The hard part of this site is that it offers a binder so little to grip. The target is a DUF2190 family protein from Roseomonas, and the surface in question is built from strands and loops carrying mostly small side chains: alanine, serine, threonine, glycine. There is no aromatic residue to stack against. What remains is a proline, a valine, some amides, a few charged groups and whatever backbone the loops leave exposed. A binder has to combine modest packing with well-matched polar contacts. Everything below, structures and outcomes alike, was computed rather than measured, so any of it could be wrong.

Target sequence: MQNFVQVGEQLRFTAPRDLASGEGVIVGAYFLVSTTAVKSGQQGIGRRVGVVRQPKATGALTEMQKVYWDDTNKVVTGTATGNRLIGASTKAQASADATVEVCLSGQPV

The starting point was a nanobody, numbered here sequentially along the chain: QVQLQESGGGLVQAGGSLRLSCAVSGITLSDYFMYWYRQAPGKQRELVAIIYTSGNTGYADSAKGRFTISRDNTKNTVYLQMDNLKPEDTAVYYCNAWRGLGEYWGQGTQVTVSS

Here is the predicted structure of the unmutated complex.
């Protein structure tokens, strides 16, 4: 198929800020997890889909609960208001757990 | 080399206060999520407080209203102000820095609250 470019599970992107490897970021309509450290304005490669571990805001989560990216605090939260839906928690998490495993929806947010 | 060094722990009577410090070198403090954890003997390590890269804070239920996390980016130091201490707060307190795949721990400082 001549118009096929790539599978699309990972996307090239222009970093909107300095990013560490494994850091989540909003780029246009997508939430991506940078696969490498990348400087603002440089090209990175970001994971759009898959299960990723990310920092979690305080607050308990239930198994397979919808989770949102808080772009102010750069964390995953169960609070919808003001935040962008990025997928679901794959496991229940206690309120004080520092991390969450997120199955990314891979859809525009 | 990244180093996190806690200080300010000790023995205090119930109802008293302590201020813990975490001096950080080798990273820029404002680029990292900074955490305080604690671990009592025989128990799992638990989150106490977070200060996000934004400067906003979060607390475990056991710490709300009594503990305050803060940071001084010019001194590259994170603080935990602990007021109205209870014997249940007795634990080793750990400072932690996290960003992306990078995570660093301090060695811990003992806090003992006598009844």
């Amino acid at each position: 198929m001549q118009n096929f470019v790539q599978v699309g599970e990972q996307l090239r992107f222009t970093a909107p800020r300095d990013l560490a490897s494994g850091e989540g970021v909003i780029v246009g309509a997508y939430f991506l997890v940078s696969t490498t450290a990348v400087k603002s304005g440089q090209q990175g490669i970001g994971r759009r889909v898959g299960v990723v571990r990310q920092p979690k805001a305080t607050g308990a989560l239930t198994e397979m609960q919808k989770v949102y990216w808080d772009d102010t605090n750069k964390v995953v939260t169960g609070t919808a208001t003001g935040n962008r839906l990025i997928g679901a928690s794959t496991k229940a998490q206690a309120s004080a757990d520092a991390t969450v495993e997120v199955c990314l929806s891979g859809q525009p947010v | 080399q990244v180093q996190l060094q806690e200080s300010g722990g000790g023995l205090v009577q119930a109802g008293g206060s302590l201020r813990l410090s975490c001096a950080v070198s080798g990273i820029t403090l404002s680029d990292y999520f900074m955490y305080w954890y604690r671990q009592a003997p025989g128990k799992q390590r638990e989150l106490v407080a977070i200060i996000y890269t934004s400067g906003n804070t979060g607390y475990a239920d056991s710490a709300k209203g009594r503990f305050t996390i803060s940071r001084d980016n010019t001194k590259n130091t994170v603080y935990l102000q602990m007021d109205n201490l209870k014997p249940e707060d007795t634990a080793v307190y750990y400072c932690n820095a996290w960003r992306g795949l990078g995570e660093y721990w301090g060695q811990g400082t003992q806090v003992t609250v006598s009844s």

In the starting model, CDR1 placed F33 on the target's P55, K74 and V75. CDR2 laid Y52 on N73 and V75, while S54 and N56 both hydrogen-bonded to N73. In CDR3, W98 packed on Q54, P55 and T99, L101 paired backbone to backbone with S21, and R99 formed a salt bridge with E23. The framework residue L47 and CDR1's Y35 rested on the target's A96 and A98.

The first mutation was G102D, in CDR3. It came out level with the parent in the prediction, so the parent stayed. G102 had no steady target contact, and D102 only grazed the target's A20. With so slight a contact, little change is perhaps unsurprising.

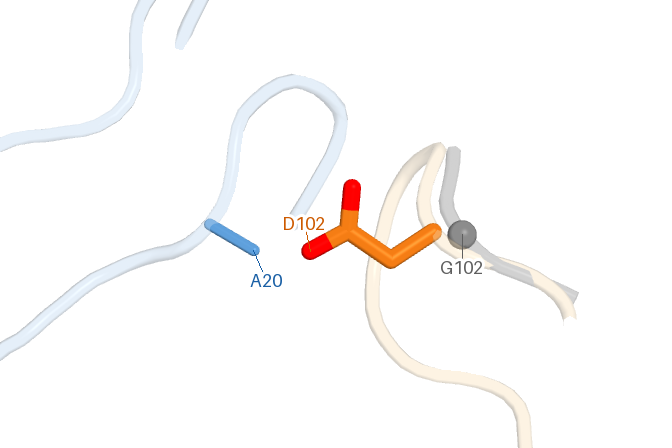
G102D in close-up, with the old side chain gray, the new one orange and the target's A20 blue. The close-ups each come from a single predicted structure, whose polar contacts are dashed; only those that persist from model to model count as bonds in the text.

Next came N56H, in CDR2. By the model it was far less likely to bind, and the parent was kept. N56 had hydrogen-bonded to the target's N73; with H56 the model no longer settled on a reliable placement at the site. Histidine is bulkier than asparagine, and the swap probably gave up a good polar match.

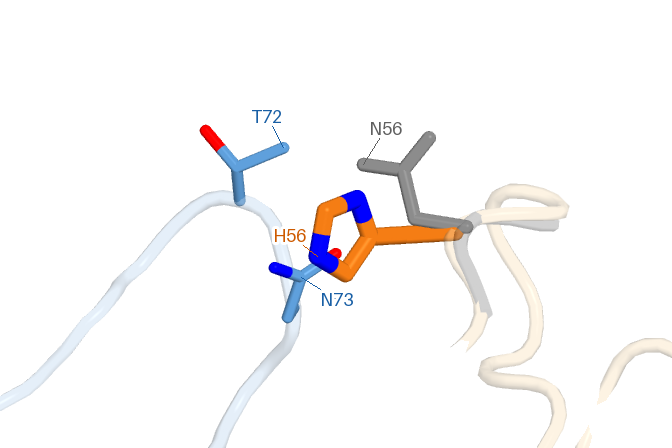
N56H laid onto the earlier design's pose, with the target's T72 and N73.

R99S changed the centre of CDR3, and it fell far behind the parent in the prediction. R99 had bridged to the target's E23, hydrogen-bonded to the backbone of D18 and packed on A20, despite sitting near the like-charged R17. Serine is short and uncharged, so it cannot replace the salt bridge, and the model lost its confident placement. The parent stood.

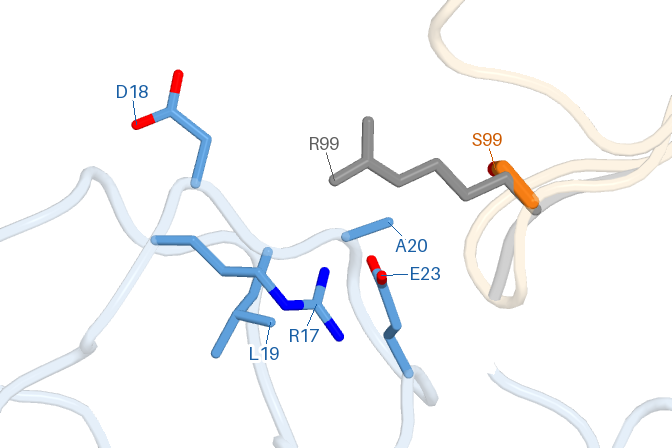
R99S laid onto the earlier design's pose, with the target's R17, D18, L19, A20 and E23.

T53L, back in CDR2, was less likely to bind, by the model, and was dropped. T53 had only brushed the target's N73 and K74, whereas L53 packed on K74. More contact did not help here, possibly because a greasy side chain gains little beside a charged lysine.

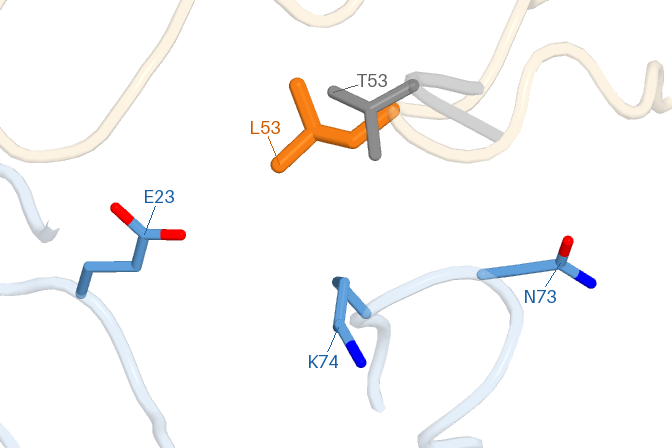
T53L in close-up, with the target's E23, N73 and K74.

S54Y put a large aromatic where a small hydroxyl had been. The prediction placed it far behind, and the parent was unchanged. S54 had hydrogen-bonded to the target's N73, and with Y54 no dependable placement emerged. Size is the likely problem.

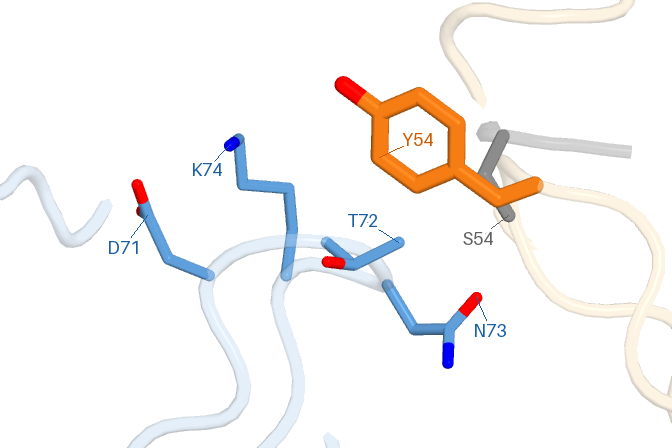
S54Y in close-up, with the target's D71, T72, N73 and K74.

G58D, at the far end of CDR2, came out ahead of the parent in the prediction and became the new parent. G58 had merely skimmed the target's T58. D58 packed on that threonine and hydrogen-bonded to both its side chain and its backbone. The gain plausibly comes from giving a polar loop residue a polar partner.

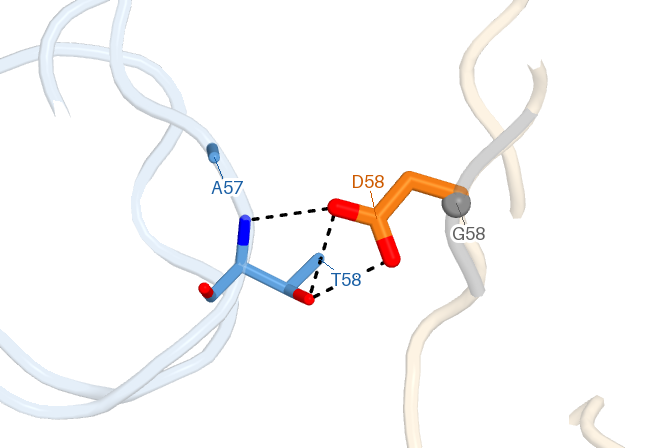
G58D in close-up, with the target's A57 and T58.

D58F then tested an aromatic at the same position. It was far less likely to bind, by the model, so D58 stayed. Phenylalanine can't make the side-chain hydrogen bonds that D58 made to the target's T58, and the model found no trustworthy placement for the variant.

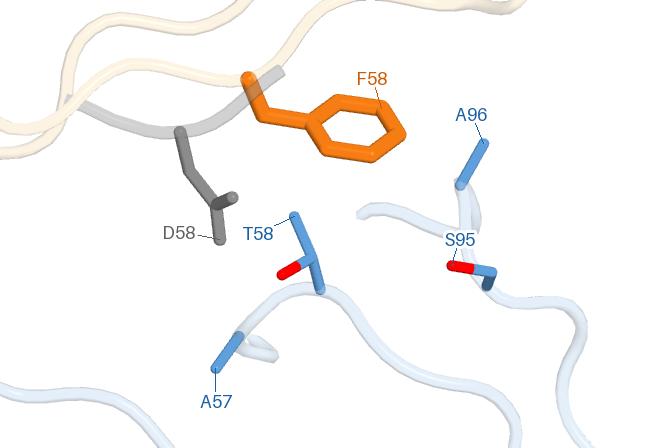
D58F in close-up, with the target's A57, T58, S95 and A96.

T53K returned to the residue that brushed the target's K74. It dropped far behind the parent in the prediction and was not carried forward. The confident placement disappeared, and a lysine facing a lysine suggests why: like charges repel.

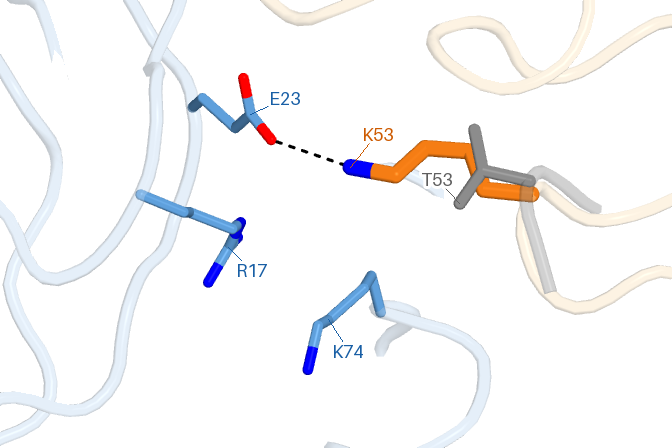
T53K in close-up, with the target's R17, E23 and K74.

R99W swapped the CDR3 arginine for a large aromatic, and it too was far less likely to bind, by the model. The parent held. W99 still packed on the target's E23 and picked up P55, but the salt bridge to E23, the hydrogen bond to the D18 backbone and the packing on A20 were gone. Neighbouring L101 also lost its packing on S21. Tryptophan brings bulk but no charge to answer the glutamate, which probably matters most.

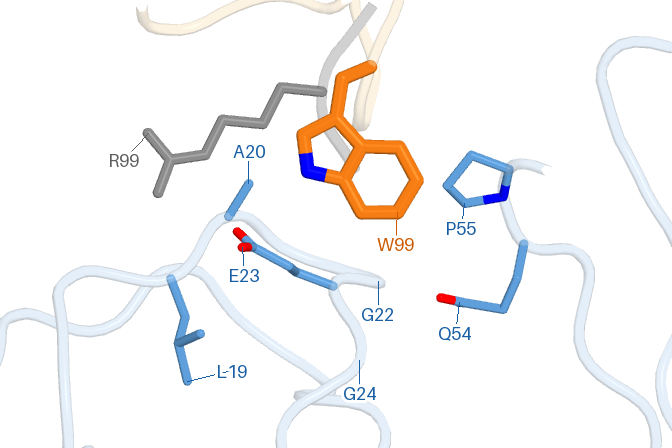
R99W in close-up, with the target's L19, A20, G22, E23, G24, Q54 and P55.

F33H, in CDR1, came out ahead in the prediction and was carried forward beside G58D. F33 had packed on the target's P55, K74 and V75. H33 kept P55 and K74, gave up V75, and hydrogen-bonded to the backbone of N73 and K74. W98 also regained packing on Q54. Histidine is aromatic and polar at once, which seems to suit a spot with both a proline and open backbone.

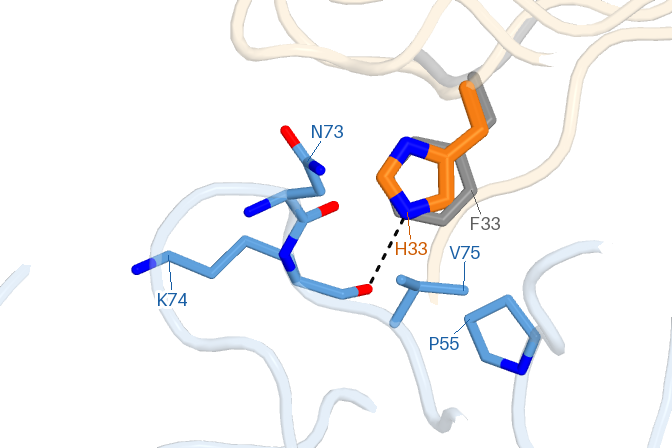
F33H in close-up, with the target's P55, N73, K74 and V75.

Y52S trimmed the CDR2 tyrosine to a small polar residue. The model made it far less likely to bind, and the parent stayed put. Y52 had covered the target's N73 and V75; serine is too small to cover much, and the placement became unreliable.

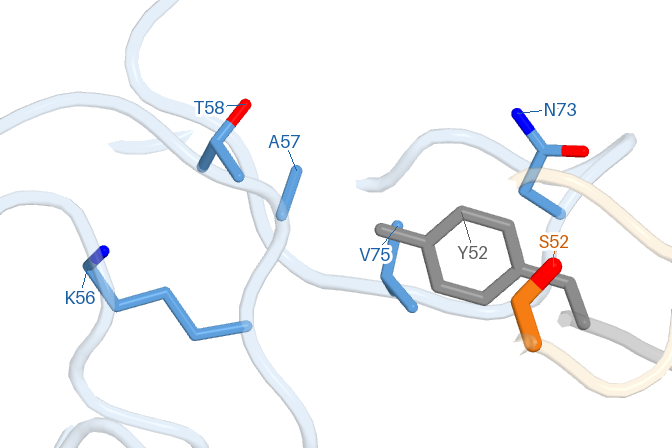
Y52S in close-up, with the target's K56, A57, T58, N73 and V75.

D58E kept the charge and lengthened the side chain. It came out behind the parent in the prediction, though not drastically, so D58 was retained. E58 made the same kinds of contact with the target's T58 as D58 had, and H33 even gained packing on V75. The contacts therefore don't explain the loss; the extra length may carry a cost they don't show.

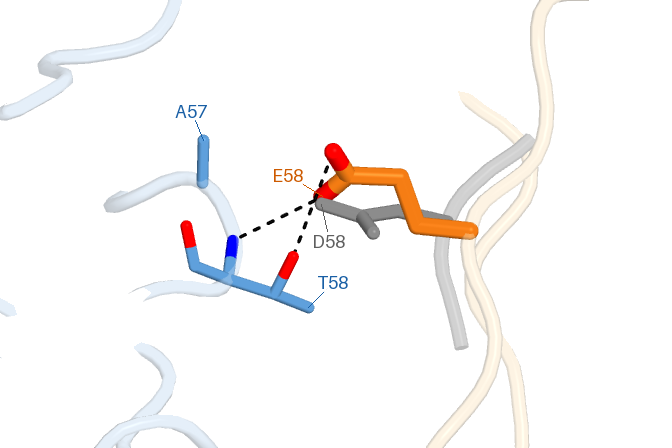
D58E in close-up, with the target's A57 and T58.

G102D was then tried again, now on a parent carrying F33H/G58D. This time it was more likely to bind, by the model, and it became part of the parent. Yet D102 still did no more than graze the target's A20, just as before. Nothing in the contacts accounts for the different result, so the benefit may depend on the changed background, or may simply be less certain.

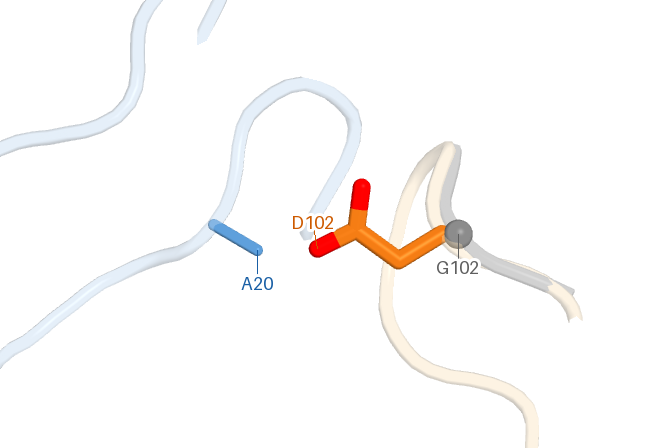
G102D in close-up on the later parent, with the target's A20.

S54L revisited the CDR2 serine, which by now packed on the target's T72 as well as hydrogen-bonding to N73. The mutation landed far behind in the prediction and was rejected. L54 kept the packing on T72 but lost the hydrogen bond, which a leucine side chain cannot make.

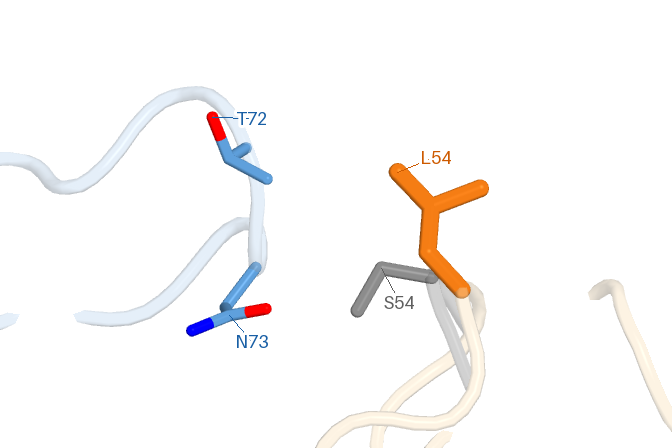
S54L in close-up, with the target's T72 and N73.

Y59F removed a single hydroxyl at the edge of CDR2. The prediction could hardly separate it from the parent, which stayed as it was. Both Y59 and F59 just skimmed the target's T58, so the hydroxyl appears to do little there.

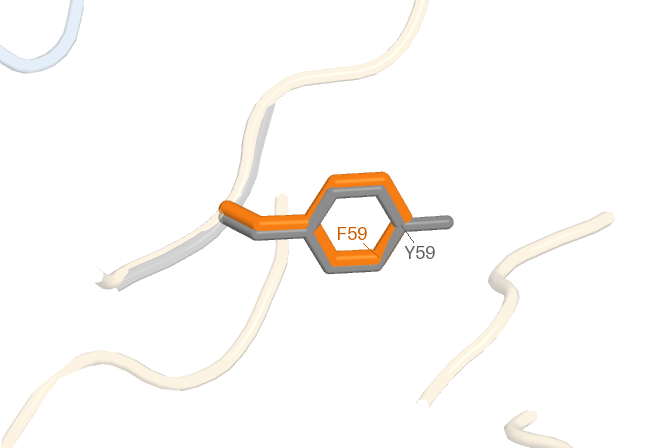
Y59F in close-up, with no target residue near enough to be drawn.

Y52V offered a smaller greasy side chain in place of the tyrosine. It was far less likely to bind, by the model, and the parent was kept. V52 held on to the target's N73 but lost V75. Around it, H33 lost its hydrogen bond to the N73 backbone, N56 its packing on N73, and D58 its hydrogen bond to the T58 backbone, although H33 gained V75. Valine, smaller and not aromatic, probably can't fill the space tyrosine did.

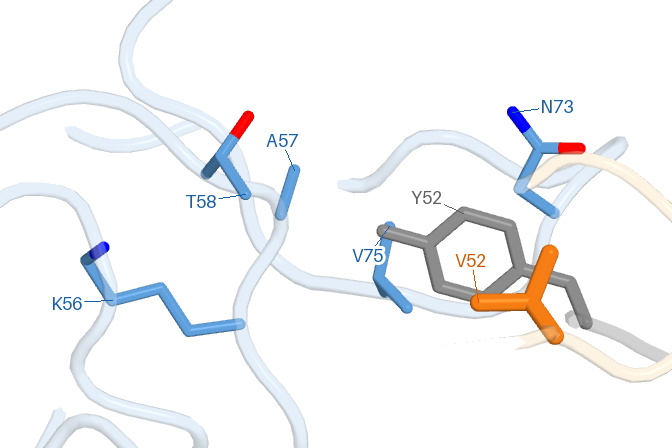
Y52V in close-up, with the target's K56, A57, T58, N73 and V75.

The best design overall was therefore the parent carrying F33H/G58D/G102D, predicted to be far more likely to bind than the starting nanobody, with a confidently modelled interface: QVQLQESGGGLVQAGGSLRLSCAVSGITLSDYHMYWYRQAPGKQRELVAIIYTSGNTDYADSAKGRFTISRDNTKNTVYLQMDNLKPEDTAVYYCNAWRGLDEYWGQGTQVTVSS

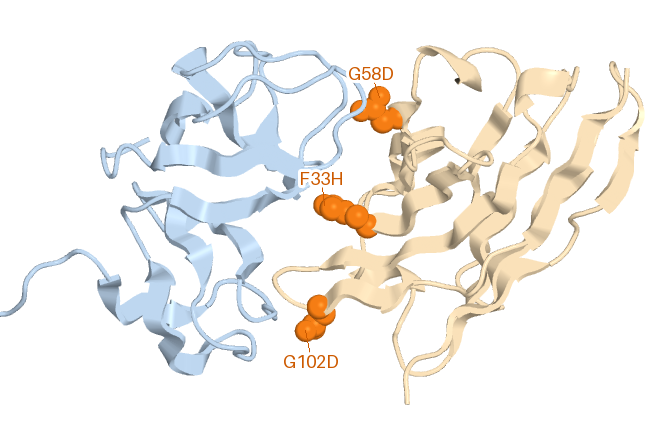
The whole complex, target pale blue and binder pale orange, with the side chains that differ from the start as orange spheres.

So what does this target want? The predictions favor a CDR2 that treats the N73 and T58 loops as polar ground. Keep N56 and the small S54 facing N73, since histidine at 56 and either tyrosine or leucine at 54 fared badly. Keep a large aromatic at 52, because neither serine nor valine stood in for tyrosine. Position 58 favors a short acid that can hydrogen-bond to T58: aspartate did better than glycine, glutamate or phenylalanine. At 53, leave the threonine; grease was worse beside K74, and added positive charge much worse. Position 59 tolerated losing its hydroxyl.

In CDR3, R99 looks like the anchor, and its positive charge opposite E23 should be protected from both small polar and bulky aromatic replacements. In CDR1, histidine at 33 was favored over phenylalanine, combining packing on P55 with hydrogen bonds to the backbone. Aspartate at 102 is a reasonable choice, but hold it loosely: it made no difference in one background and helped in another, without a visible reason. Y35, L47, W98 and L101 also touch the target but were never varied, so their importance remains an assumption.